The binder covers a broad surface of the Protein NO VEIN C-terminal domain-containing protein from Bacteroidota, where helices, loops and stretches of strand present a mixture of hydrophobic and polar side chains. The binder itself is a 71-residue miniprotein with three helices. All structures here are computed, and every effect on binding is a judgment drawn from a model's assessment of the interface, not a measurement.

Target sequence: MKSVSFEIPTEQLNKLLEMYPNKGKNSDVGNIAVMVAELYFKSLDPDSIFTRGSIDLQVTSKGRTENYEIKGTEDADIAWAKLKVSSRQCYDELVAGMILIRVTNIRNAKVILHFMKYGEDFTMVEEPRWSIKKVSNK

Starting binder, the initial running best: QPPVSPLQLAQLLMRPAVQAYKDGEGEGADADDDESLSVAERRRRQGKRASPEERRAYLERRLRIARSALQ

Structure prediction before any mutation:
Amino acid sequence: MKSVSFEIPTEQLNKLLEMYPNKGKNSDVGNIAVMVAELYFKSLDPDSIFTRGSIDLQVTSKGRTENYEIKGTEDADIAWAKLKVSSRQCYDELVAGMILIRVTNIRNAKVILHFMKYGEDFTMVEEPRWSIKKVSNK
Amino acid sequence: QPPVSPLQLAQLLMRPAVQAYKDGEGEGADADDDESLSVAERRRRQGKRASPEERRAYLERRLRIARSALQ
Repeated sequence: MKSVSFEIPTEQLNKLLEMYPNKGKNSDVGNIAVMVAELYFKSLDPDSIFTRGSIDLQVTSKGRTENYEIKGTEDADIAWAKLKVSSRQCYDELVAGMILIRVTNIRNAKVILHFMKYGEDFTMVEEPRWSIKKVSNK
Repeated sequence: QPPVSPLQLAQLLMRPAVQAYKDGEGEGADADDDESLSVAERRRRQGKRASPEERRAYLERRLRIARSALQ
């Protein structure tokens, strides 16, 4: 597992927090995490190009394109118990080698990006759950 | 690691704001806050729920924040 400490300048952090202000809200945490990853990749290559679509983040840098699953947390550690995947597409992409970036310490200037690979750094197990459905009209 | 320029920061904030508007995302739309959802899936669900007013308000707020990075 490659783990990278990354410090966000205060002005940039303040813009991210203004854009996504709701502490503990998973959508805001996730959106900040993607933007933090983008800032990180820009710090490595200022000419990085980012695409968002069916996957969380696609990065094109120096003629090479990589796809990433991005999962953020406000916790300082990886918080393994909170790491879950709900879509078959995401599961299949991770098994096929797509990198998961776990961004910890979200909403602070100093964050850690953990680059994780299925089989090397994590495994996945099914967690079935039950949906409650309205009884069909007859 | 070199600092991101004011222009680069504005671009990083502006491009996702435009893409979110095209995807139908809104400021006030209630989203399923399921922690297991990917960022992409959460974005798709929120986009399907936002009204035209919510979409415009979200874009306007995000563009204002992005432009402020140039100052």

Problem: What does Glu27Pro, in the long loop after the binder's first helix, do to binding?

Solution: It is predicted to leave binding about the same, so the starting design remains the running best. Neither residue holds a steady contact with the target. Hydrogen bonds appear elsewhere, from binder Gly28, Arg43 and Gln46 to target Lys25, Asn31 and Ser27 respectively, without a net benefit.

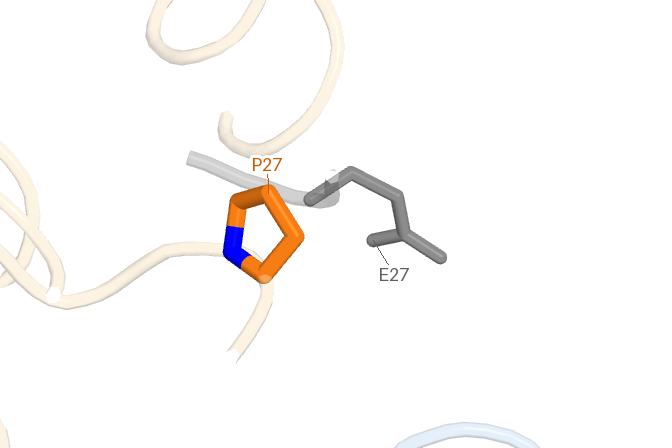
Glu27Pro has no target residue close enough to draw; in close-ups the old side chain is gray, the new one orange and target residues blue. Throughout, dashed lines are the polar contacts of just the one model drawn; the text counts only contacts that most of the models share.

Problem: How does a mutant fare with Pro2His near the binder's N-terminus and Glu35Pro in its long loop?

Solution: The pair is predicted to boost binding, and both mutations enter the running best. Pro2 has no steady contact, whereas His2 packs against target Pro46 and forms a backbone-to-backbone hydrogen bond with target Ser43. Glu35 grazes target Asn26, Lys71 and Lys82; Pro35 grazes only Asn26. Anchoring the N-terminus is a plausible benefit, but neither mutation is tested alone.

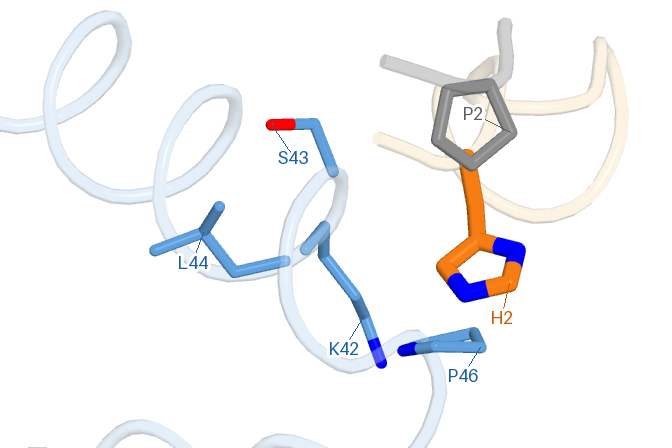
Pro2His is shown with target Lys42, Ser43, Leu44 and Pro46.

Problem: What follows from Pro16Ala in the binder's first helix?

Solution: Alanine is predicted to boost binding and is carried forward. Pro16 rests against target Arg52, while Ala16 only brushes target Tyr20, Met35 and Arg52. Binder Leu9 gains contact with target Lys15, and binder Arg62 loses its hydrogen bond to target Tyr20. The gain may come from a more regular helix, since alanine supplies the backbone NH that proline lacks.

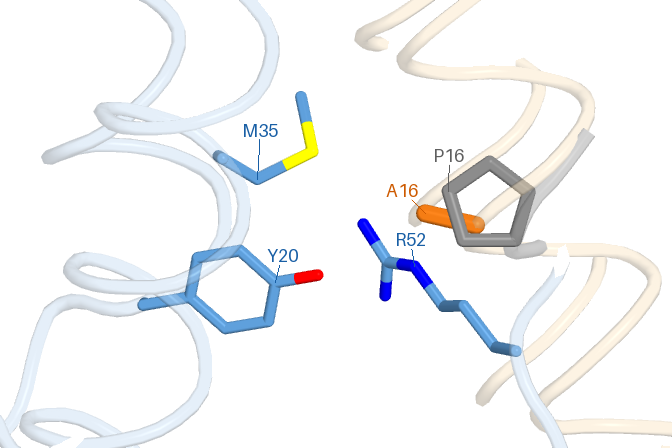
Pro16Ala is shown with target Tyr20, Met35 and Arg52.

Problem: Does Arg62His, in the binder's third helix, alter binding?

Solution: Yes, this mutant is predicted to boost binding and becomes the running best. Both side chains lie against target Met19 and Tyr20, so the contacts do not explain the difference. A compact, mostly neutral ring may suit these hydrophobic neighbors better than a long, charged chain.

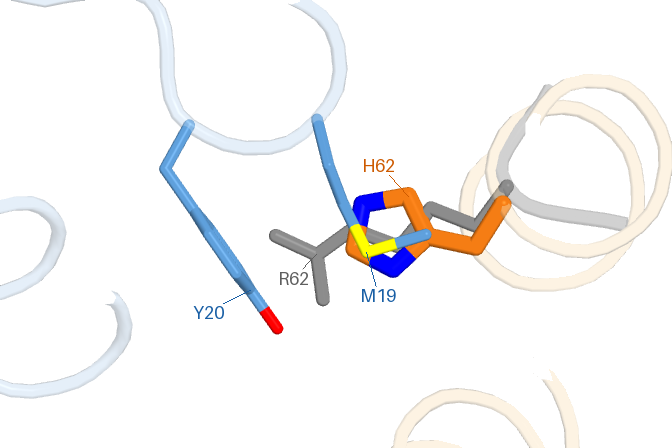
Arg62His is shown with target Met19 and Tyr20.

Problem: What happens with Val39Pro in the binder's second helix and Glu54Gln in its third?

Solution: Predicted binding scarcely moves, and neither mutation is kept. Pro39 retains valine's packing on target Gly30 and Val34 but loses the packing and backbone hydrogen bond with target Asp56. Position 54 has no steady contact either way. Binder Ser38 now bonds to that aspartate, and binder Ser36 trades a backbone bond with target Ser86 for one with target Lys71, so gains may offset losses.

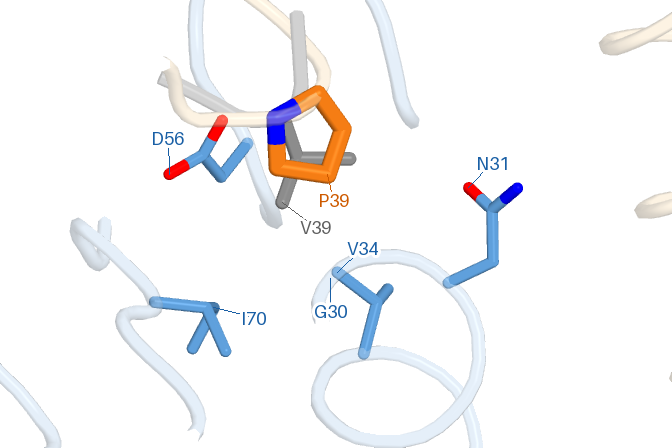
Val39Pro is shown with target Gly30, Asn31, Val34, Asp56 and Ile70.

Problem: What is the effect of Leu9Tyr in the binder's first helix?

Solution: No appreciable change in binding is predicted, and leucine stays. Leu9 packs against target Gln12. Tyrosine also reaches target Lys15 and Leu39 and hydrogen-bonds to the Gln12 backbone. The site evidently has room for a ring, but extra contacts do not guarantee an improvement.

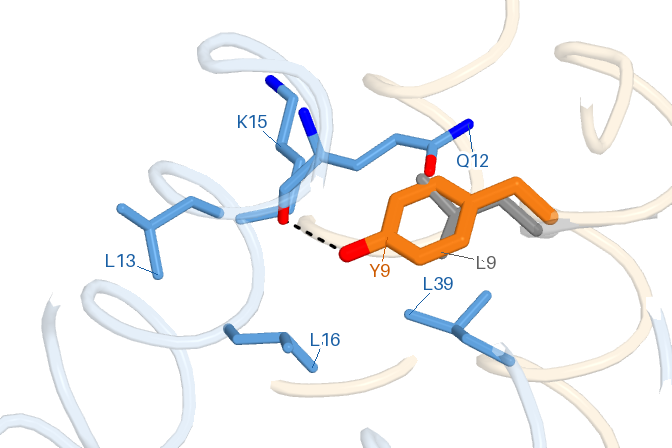
Leu9Tyr is shown with target Gln12, Leu13, Lys15, Leu16 and Leu39.

Problem: How does the design respond to Arg43Tyr in the binder's second helix?

Solution: Tyrosine is predicted to diminish binding sharply and is dropped. Arg43 hydrogen-bonds to target Asn31 and lies against target Arg52 despite their like charges. Tyr43 keeps the Asn31 bond but loses the Arg52 contact, and binder Val4 leaves target Lys42. Removing an apparent repulsion therefore brings no reward. A flexible arginine may fit here better than a rigid ring, though the contacts hardly account for so large a loss.

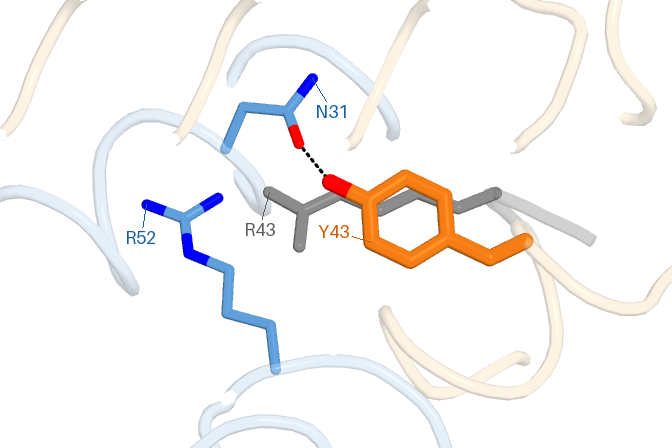
Arg43Tyr is shown with target Asn31 and Arg52.

Problem: What does Gln1Phe do at the binder's N-terminus?

Solution: Binding is predicted to hold steady, and the running best stands. Glutamine skims target Phe6, Tyr40, Ser43 and Leu44, while phenylalanine settles against Phe6, Tyr40 and Leu44. The hydrophobic match is sensible, but a mobile chain end may gain little from it.

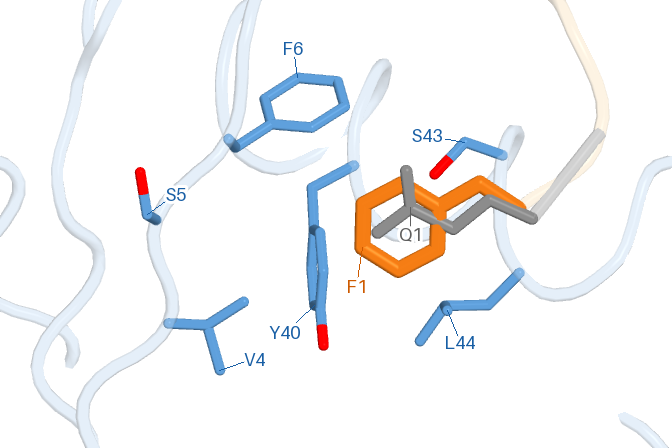
Gln1Phe is shown with target Val4, Ser5, Phe6, Tyr40, Ser43 and Leu44.

Problem: Does Gly28Asn, in the binder's long loop, make a difference?

Solution: The prediction is for essentially unchanged binding, so glycine remains. Gly28 only grazes target Lys25, and Asn28 finds no steady partner, suggesting that this position contributes little directly.

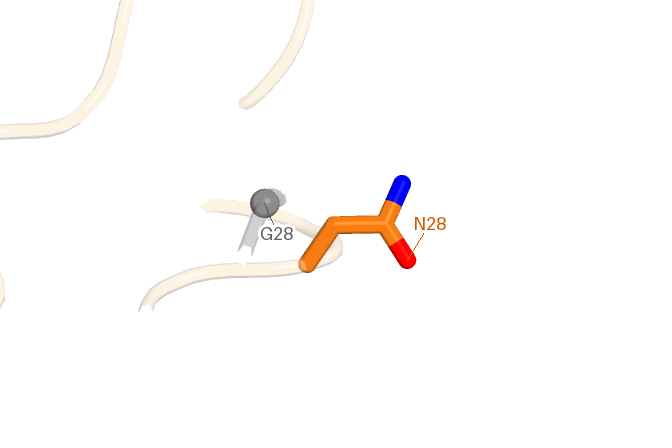
Gly28Asn is shown with no target residue near enough to draw.

Problem: What comes of combining His2Leu and Val4His in the binder's N-terminal loop?

Solution: Together they are predicted to diminish binding greatly, and both are discarded. Leu2 merely brushes target Ser43, giving up histidine's backbone bond to it and the packing on target Pro46. His4 loses valine's packing on target Leu39 and Lys42 and its backbone bond to target Gln12. A new salt bridge from binder Asp30 to target Lys25 does not compensate. The N-terminus appears to come unmoored, though the two mutations' shares are unknown.

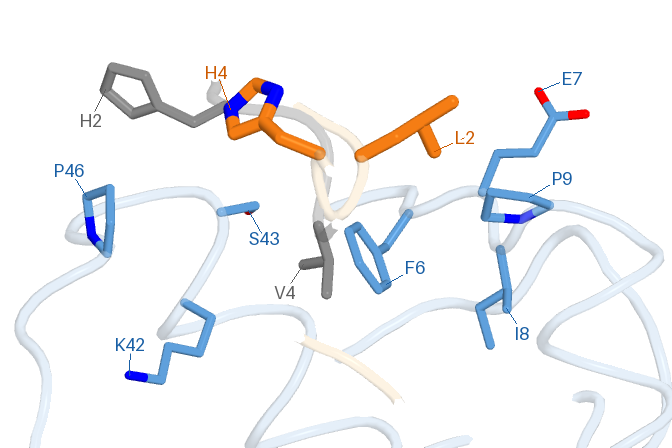
Val4His and His2Leu are shown with target Phe6, Glu7, Ile8, Pro9, Lys42, Ser43 and Pro46.

Problem: How does Gln8Ala in the binder's first helix turn out?

Solution: It is predicted to be roughly neutral for binding and is not adopted. Gln8 has only glancing contact with target Lys42 and Pro46, and alanine has no steady contact, so there is probably little to lose.

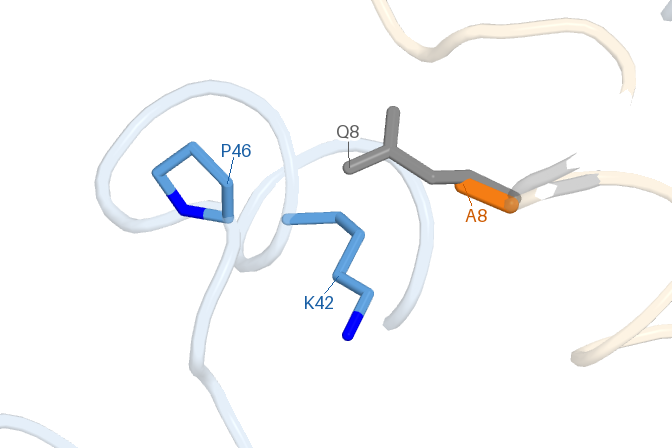
Gln8Ala is shown with target Lys42 and Pro46.

Problem: What is the result of Asp33Glu in the binder's long loop with Tyr58Glu in its third helix?

Solution: This combination is predicted to diminish binding severely, leaving the running best in place. Asp33 packs on and hydrogen-bonds with target Asn26, which the longer glutamate only skims. Glu58 loses tyrosine's light contact with target Tyr20 and Asn31, and binder His62 also parts from Tyr20. Binder Glu27 and Asp32 pick up contacts with target Lys25, to no avail. Either mutation could be responsible.

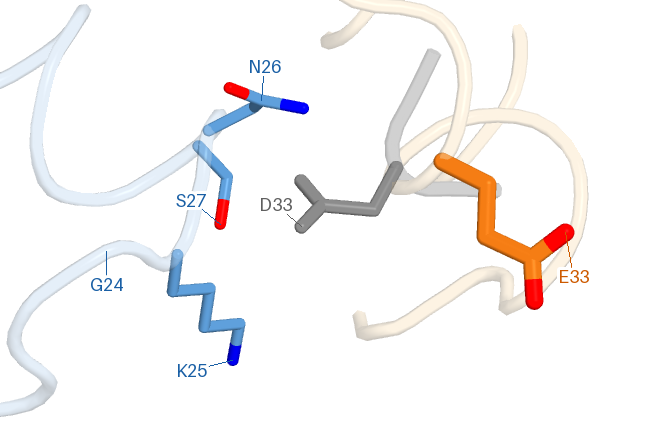
Asp33Glu is shown with target Gly24, Lys25, Asn26 and Ser27.

Problem: What does Glu27Pro do when made in the present running best?

Solution: This time it is predicted to boost binding, and it is kept. Position 27 still has no steady contact, but binder Glu25 now packs on target Tyr20 and hydrogen-bonds to Tyr20 and Asn31. Binder Val4 and Leu12 lose contact with target Leu39 and Phe50, respectively. Proline may restrict the loop to a useful shape, one that pays off only alongside the mutations acquired since its neutral showing in the starting design.

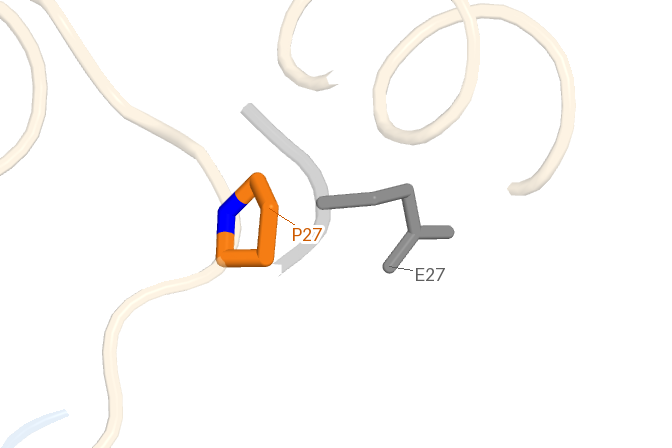
Glu27Pro is shown with no target residue within drawing range.

Problem: How does a mutant fare with Ser38Tyr, just before the binder's second helix, and Tyr58Ser in its third?

Solution: These mutations are predicted to diminish binding substantially, and neither is retained. Ser38 lightly touches target Asp56, Glu69 and Lys71, whereas Tyr38 packs on target Ser86. Ser58 loses tyrosine's slight contact with target Met19 and Tyr20. The binder shifts on the target, and its Glu25 leaves Tyr20. Both mutants replacing Tyr58 fare poorly, hinting at a supporting role for that ring, but each carries a second mutation.

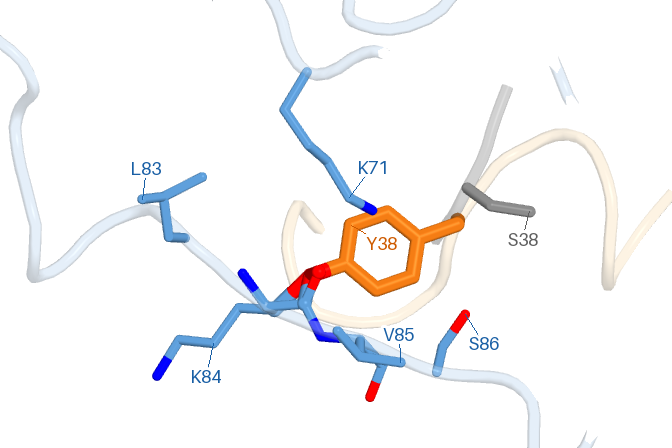
Ser38Tyr is shown with target Lys71, Leu83, Lys84, Val85 and Ser86, with the old binder laid onto the new pose.

Problem: What happens when Leu9Phe in the binder's first helix accompanies Ala40Leu in its second?

Solution: The two are predicted to boost binding and join the running best. Phe9 extends leucine's contact with target Gln12 to Lys15, Leu16 and Leu39. Leu40 keeps alanine's packing on target Ser54 and backbone bond to target Asp56, and adds target Ile55. Binder Leu13 and Arg43 lose packing on target Lys15 and Arg52, respectively. Fuller hydrophobic burial is a reasonable explanation, but neither mutation is isolated, and the neutral Leu9Tyr cautions against crediting a ring alone.

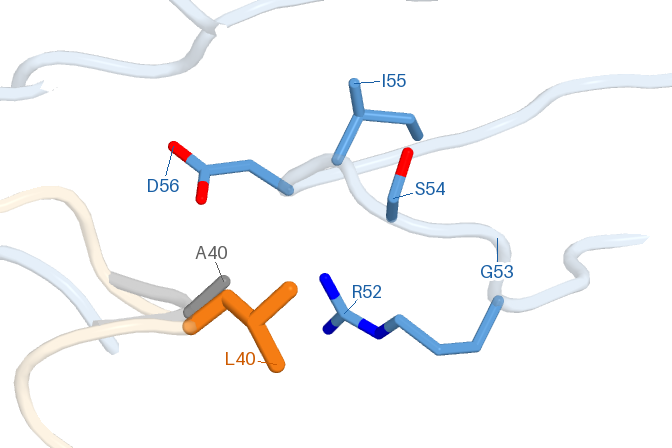
Ala40Leu is shown with target Arg52, Gly53, Ser54, Ile55 and Asp56.

Problem: What is the effect of Ile65Asn in the binder's third helix?

Solution: Asparagine is predicted to diminish binding steeply, so isoleucine stays. Ile65 lies across target Lys15, Glu18 and Met19, while Asn65 reaches only Met19. Binder Arg61 also loses its hydrogen bond to the Met19 backbone. A polar amide is probably a poor cover for methionine and the nonpolar stems of lysine and glutamate.

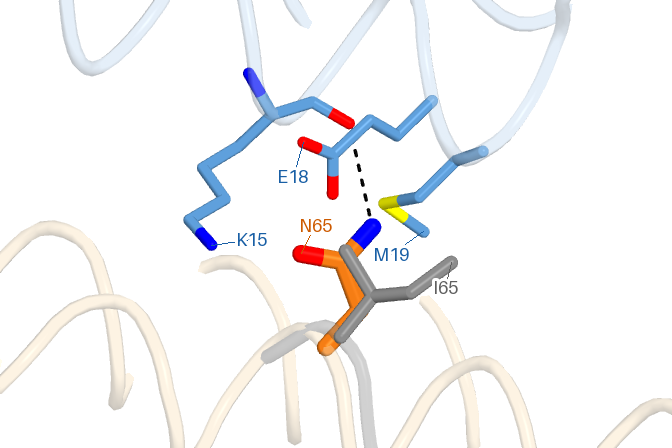
Ile65Asn is shown with target Lys15, Glu18 and Met19.

The best design overall carries Pro2His, Leu9Phe, Pro16Ala, Glu27Pro, Glu35Pro, Ala40Leu and Arg62His. Its interface is modelled with confidence, and it is predicted to bind far better than the start.

Final binder: QHPVSPLQFAQLLMRAAVQAYKDGEGPGADADDDPSLSVLERRRRQGKRASPEERRAYLERHLRIARSALQ

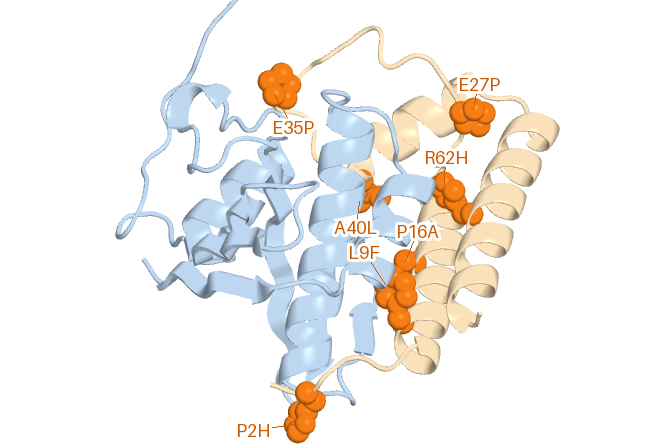
The final complex is shown with the target pale blue, the binder pale orange and side chains that differ from the start as orange spheres.

The predictions favor hydrophobic cover for the target's helices: binder Phe9, Leu12 and Leu13 over target Leu16, Leu39, Met35 and Met19, and binder Ile65 across target Lys15, Glu18 and Met19. Beside target Met19 and Tyr20, they prefer histidine to arginine at binder position 62. They also favor an N-terminus held by His2 and Val4 near target Ser43 and Leu39, alanine at position 16, and, in this background, proline at 27.

In the best design's second helix, nonpolar Val39 and Leu40 pack on target Val34 and Ile55, respectively, while their backbones bond to target Asp56. Binder Arg43 bonds to target Asn31, and binder Ser36 pairs with the backbone of target Ser86.

The predictions argue against asparagine at binder position 65, tyrosine at 43 and the joint replacement of His2 and Val4. They suggest caution with Tyr58, Asp33 and Ser38, which are changed only in double mutants. Added contacts at the chain's tip, or the removal of a like charge, are not enough in themselves to improve predicted binding.